User: The target is the N-terminal domain of a resolvase from Syntrophobacterales: MDDKITAVYLMVWKSELKPEDGNSFERPLAEQKAYLQKCMKERWKISPDENVQFYTNRRELFWDIERHRVKRLVVYSLDRLAATREELEGILFELDAEGIELLIANE

The starting design is an 87-residue minibinder: NREVKRIIRRVFYENRRGLFDEIERNIKKLSDEELEALFDEFLAFMEEALLRKLRDFPESEKRKILKKFRKIMRRHFKRILKYLKKQ

Where do they meet?

Expert: All structures and binding outcomes here are predictions, with no experimental measurements behind them. The site is largely helical, with the target's hydrophobic L88, L92 and F93 set among acidic E86, E89, E94, D96 and E98, and its basic R85 at one end.

The binder uses helices 1 and 3. Its I8, F12, Y13, I72 and H76 gather around target F93. Its K5, R9, R16, R75 and K82 form salt bridges with the target's acids, while its D21 and E24 pair with target R85.

User: For the first step, describe the change in predicted affinity from E36K.

Expert: Predicted affinity holds about steady. Binder position 36 lies on helix 2, where neither glutamate nor lysine makes lasting contact with the target, which may be why the charge reversal matters little. The starting design remains the current lead.

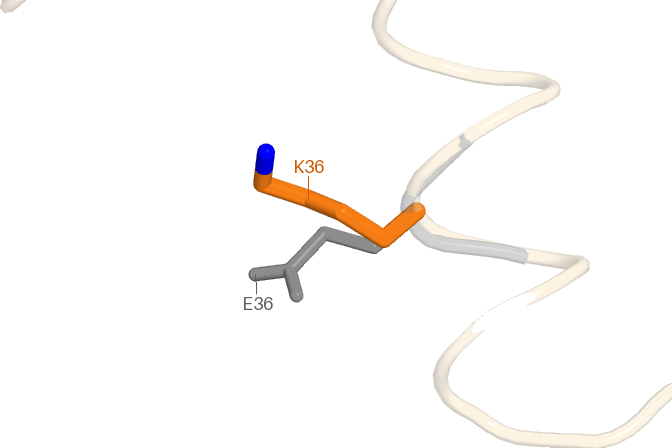
E36K, with the old side chain gray and the new one orange; target residues, blue in close-ups, are too distant to appear here. The close-ups each come from a single predicted structure, whose polar contacts are dashed; the text goes by what most predictions agree on, which may be fewer bonds.

User: Sort F12M into a bin: stronger binder, weaker binder or no change.

Expert: A much weaker binder, by prediction. F12 on binder helix 1 rests against target E89 and F93, whereas the methionine variant cannot be placed reliably on the target. A flat aromatic ring may fill this space in a way a flexible chain cannot. F12 stays.

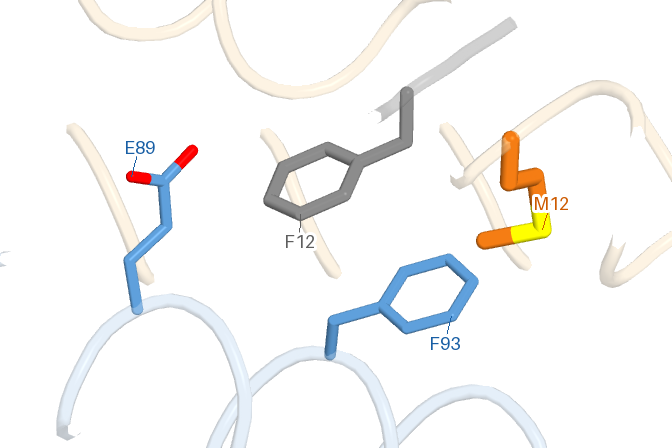
F12M beside target E89 and F93.

User: Rate E61K with I65T: helps, hurts or neutral?

Expert: The pair helps predicted binding. Neither helix 3 position holds a contact with the target, before or after. Elsewhere, binder R16 now leans on target E86, and the backbone of binder F20 hydrogen-bonds to target R85. The contacts do not reveal how the gain arises or which edit is responsible. Both enter the current lead.

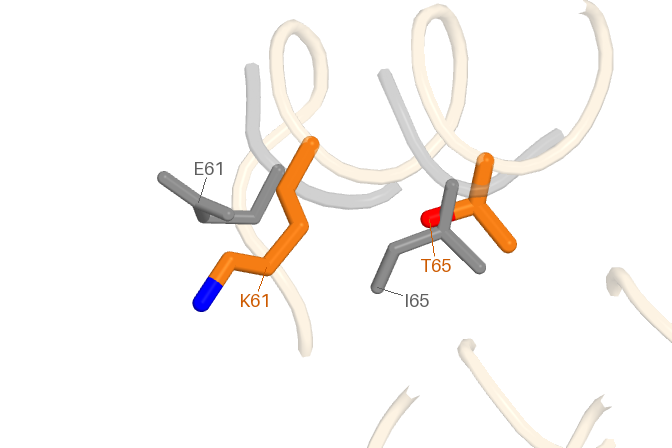
E61K and I65T, with no target residue near enough to draw.

User: If R16K is made, does binding suffer?

Expert: Yes, it is predicted to suffer. R16 on binder helix 1 forms salt bridges with target E86 and E89. Lysine preserves these but gives up the packing against E86 and the hydrogen bond to its backbone, and binder R17 loses its own bridge to that residue. Keeping the charge apparently does not guarantee the same local fit. The edit is dropped.

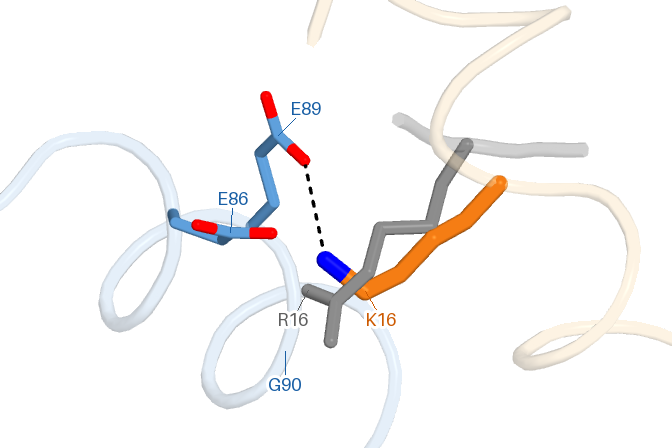
R16K with target E86, E89 and G90.

User: Does a variant with D21E and I72R bind less or more avidly than the current lead?

Expert: Less avidly, as modelled. On binder helix 1, D21's salt bridge to target R85 dwindles to a glancing touch. On helix 3, I72 lies against target F93 and D96; arginine leaves F93, reaches A97 and adds a salt bridge to D96. Either loss could be costly, and neither edit is kept.

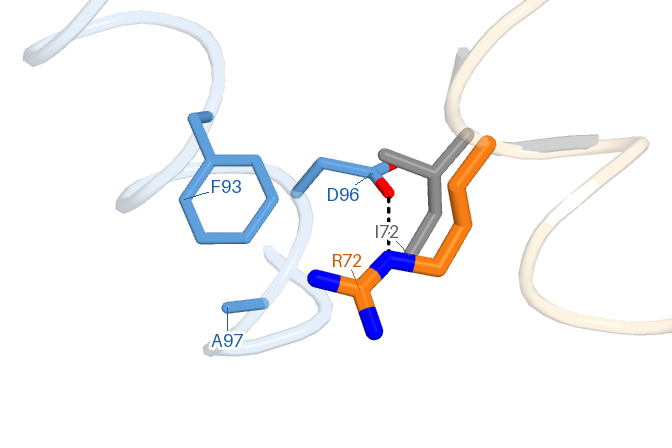
I72R with target F93, D96 and A97.

User: What would you expect from K5H together with K86E?

Expert: Expect weaker binding. On binder helix 1, K5 only grazes target A97, while histidine settles against it. On helix 3, K86 hydrogen-bonds to the backbone of target E107, and glutamate instead brings a negative charge near that acid. Repulsion is a plausible cause, though this step does not separate the edits. Both are set aside.

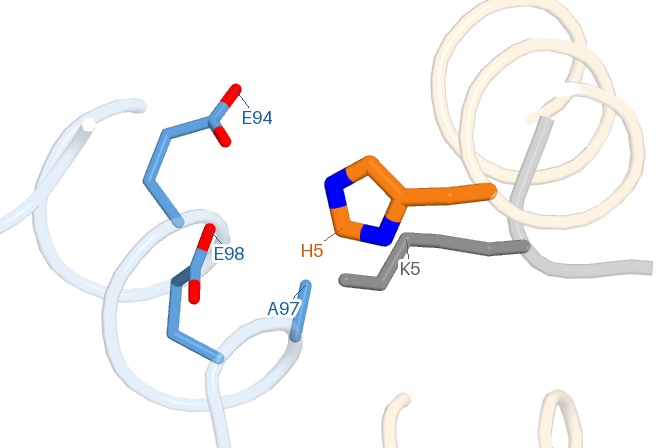
K5H near target E94, A97 and E98.

User: How does predicted affinity change with R9N?

Expert: Predicted affinity falls sharply. R9 on binder helix 1 lies along target F93 and forms a salt bridge with target E94. Short, neutral asparagine loses the bridge and scarcely reaches F93, and binder I8 and Y13 also lose contact with that ring. Arginine's length and charge probably both matter, and R9 is retained.

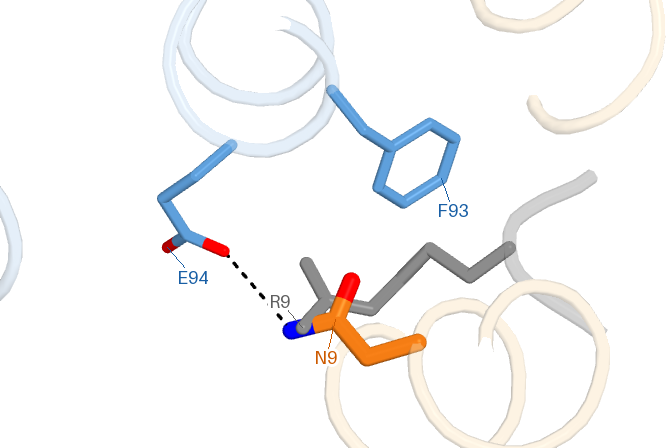
R9N with target F93 and E94.

User: Which bin fits I72L with Y83E: stronger, weaker or no change?

Expert: Far weaker, in the prediction. On binder helix 3, I72 contacts target F93 and D96, and Y83 contacts target D79, R85 and L88. The variant has no dependable bound arrangement, so its contacts cannot be read. Putting an acid in place of a ring beside L88 and D79 looks the harsher change, but that is an inference. Neither edit goes forward.

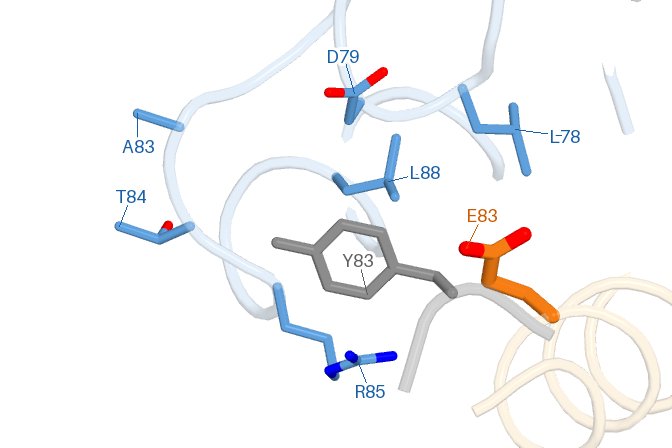
Y83E among target L78, D79, A83, T84, R85 and L88.

User: Does D21E alone help, hurt or do nothing?

Expert: It hurts predicted binding. Binder D21 pairs with target R85, while glutamate finds no stable partner on the target. The charge is identical, so the extra methylene probably misplaces the carboxylate. This edit could account for the earlier loss alongside I72R, leaving that arginine's effect uncertain. D21 stays.

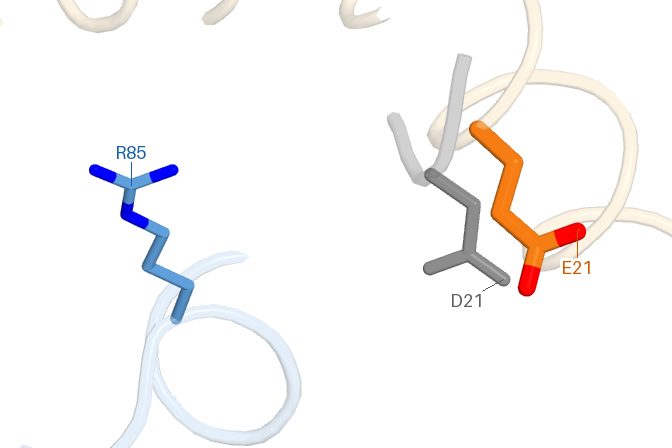
D21E and target R85.

User: Would binding suffer with F20Y?

Expert: No, modelled binding improves. F20 on binder helix 1 touches target R85 and E89, with a hydrogen bond from its backbone to R85. Tyrosine keeps just the E89 packing in this structure. Other contacts shift both ways: binder Y13 gains a hydrogen bond to the backbone of target G90, for example, while binder I8 leaves target F93. The new hydroxyl has no evident partner, so the cause is unclear. F20Y joins the current lead.

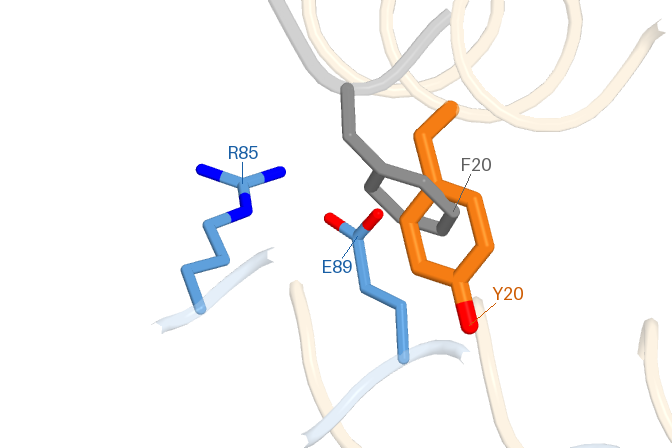
F20Y beside target R85 and E89.

User: Does the H76N variant bind less or more avidly than the current lead?

Expert: More avidly, by prediction. H76 on binder helix 3 sits against target L92, F93 and D96 and hydrogen-bonds to D96. Asparagine exchanges these for a hydrogen bond to the backbone of target E89. Meanwhile binder I8 returns to target F93, and binder F12 to target E89. A smaller residue may let neighbouring side chains seat better. H76N is carried forward.

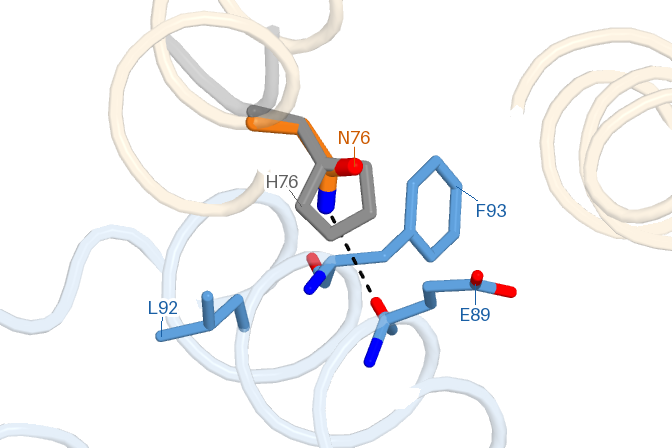
H76N with target E89, L92 and F93.

User: What should I expect from Y83R plus K86H?

Expert: Expect much weaker binding. Near the end of binder helix 3, Y83 rests on target R85 and L88. Arginine keeps L88 and hydrogen-bonds to the backbones of target A82 and A83, but leaves R85. Histidine loses the bond from binder K86 to the backbone of target E107. The new hydrogen bonds apparently fail to compensate, though neither edit can be blamed alone. Both are dropped.

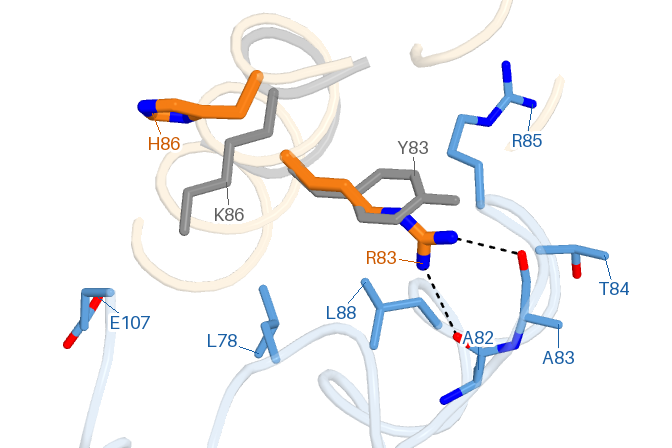
Y83R and K86H with target residues including A82, A83, R85, L88 and E107.

User: Describe the effect of R16Y with K86Y on predicted affinity.

Expert: Predicted affinity drops steeply. Binder Y16 lies against target E86 and E89, without arginine's hydrogen bond to the E86 backbone or its salt bridge to E89. Binder Y86 loses hold of target E107. Bulky neutral rings may suit these acidic surroundings poorly, but their separate costs are unknown. The current lead is unchanged.

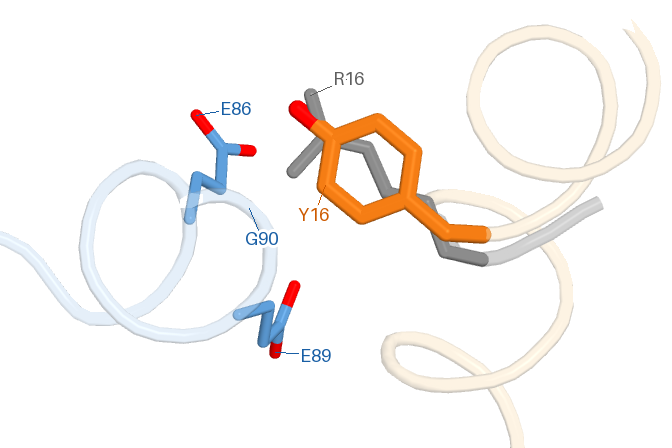
R16Y with target E86, E89 and G90.

User: Classify R17Y: stronger, weaker or no change?

Expert: Weaker, as computed. R17 on binder helix 1 forms a salt bridge with target E86, whereas tyrosine merely rests against it. With no other contacts changing, the lost charge pairing is the likely reason. R17 stays.

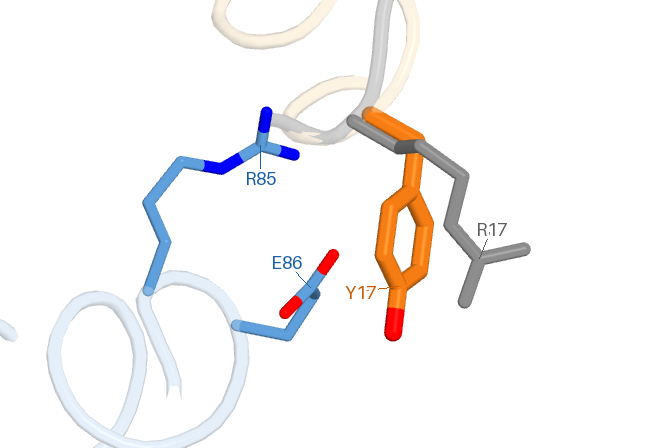
R17Y beside target R85 and E86.

User: Is K82R helpful, harmful or neutral?

Expert: About neutral for predicted binding. K82 on binder helix 3 has a salt bridge to target E107, which becomes simple packing with arginine, while binder R16 regains a bridge to target E86. These changes may offset each other. The current lead keeps K82.

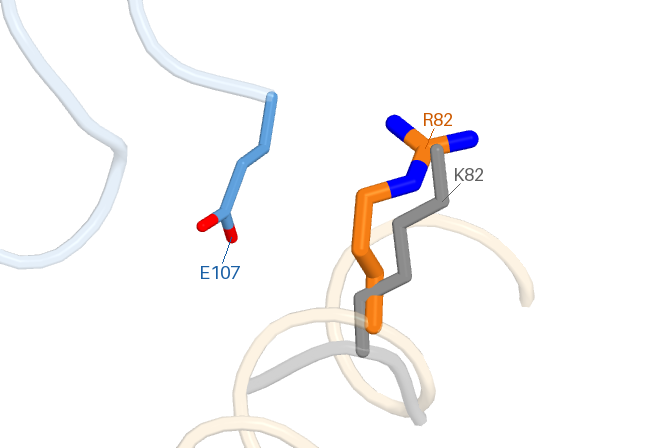
K82R and target E107.

User: Would N76V with I80V cost any binding?

Expert: No, it is predicted to stay roughly level. On binder helix 3, V76 replaces the hydrogen bond to the backbone of target E89 with hydrophobic contact to target L92 and F93. Binder I80 spans target L88, E89 and L92, but the shorter valine reaches only E89. Packing gained at one position may balance packing lost at the other. Neither edit is adopted.

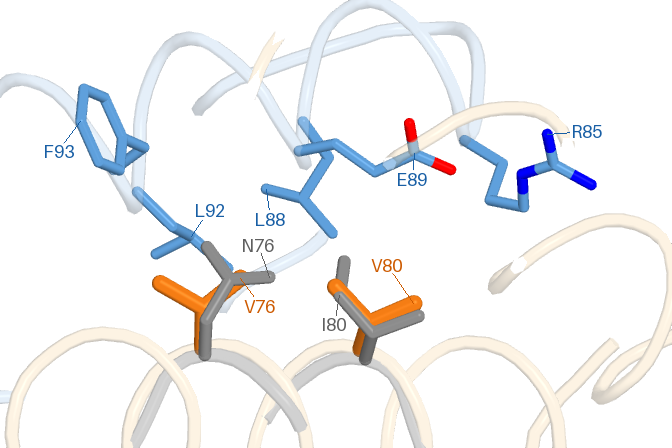
N76V and I80V with target R85, L88, E89, L92 and F93.

User: Does R16N bind less or more avidly than the current lead?

Expert: About equally avidly, as modelled. Binder R16 has a salt bridge to target E89 and a hydrogen bond to the backbone of target E86; asparagine simply hydrogen-bonds to E89. Positive charge therefore seems dispensable here. Since lysine fares worse in an earlier lead, polar geometry may matter more, although the backgrounds differ. R16 stays.

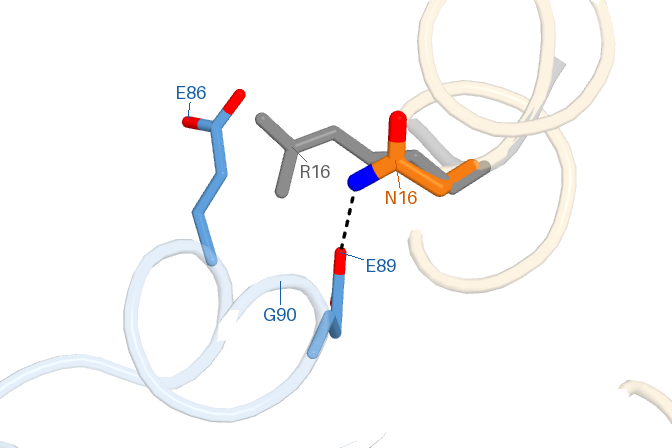
R16N with target E86, E89 and G90.

User: Which design is best overall?

Expert: The one carrying F20Y, E61K, I65T and H76N, which is predicted to bind far better than the start and has a confidently modelled interface: NREVKRIIRRVFYENRRGLYDEIERNIKKLSDEELEALFDEFLAFMEEALLRKLRDFPESKKRKTLKKFRKIMRRNFKRILKYLKKQ

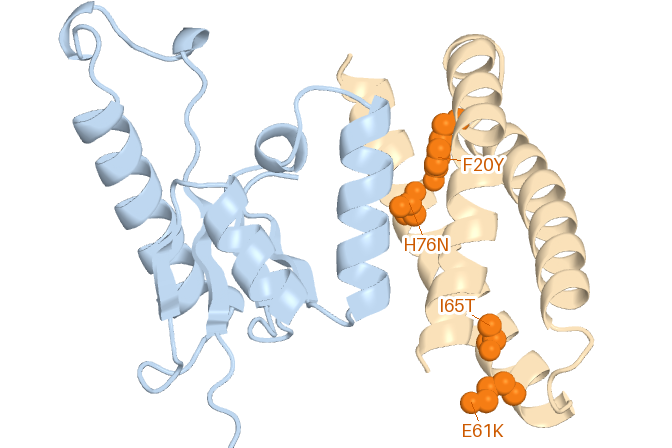
The whole final complex, with the target pale blue, the binder pale orange and the side chains changed by F20Y, E61K, I65T and H76N as orange spheres.

User: What does this target want from a binder?

Expert: The predictions favor hydrophobic packing around target F93 and L92, bordered by well-placed charges. On binder helix 1, that means aromatic F12 against target F93, long basic R9 and R17 for target E94 and E86, and short acidic D21 for target R85. Tyrosine is preferred to phenylalanine at binder position 20, and position 16 accepts arginine or asparagine facing target E89.

On binder helix 3, they favor asparagine over histidine at 76, with valine tolerated alongside I80V. Binder I72, I80 and Y83 supply packing and K86 reaches the backbone of target E107, though the evidence for these comes from paired edits, as it does for K61 and T65 away from the interface.

They disfavor methionine at binder position 12, asparagine at 9, tyrosine at 17, and the combinations that replace Y83 or K86. Even D21E and R16K lower predicted binding, so a side chain's reach and shape deserve as much attention as its charge.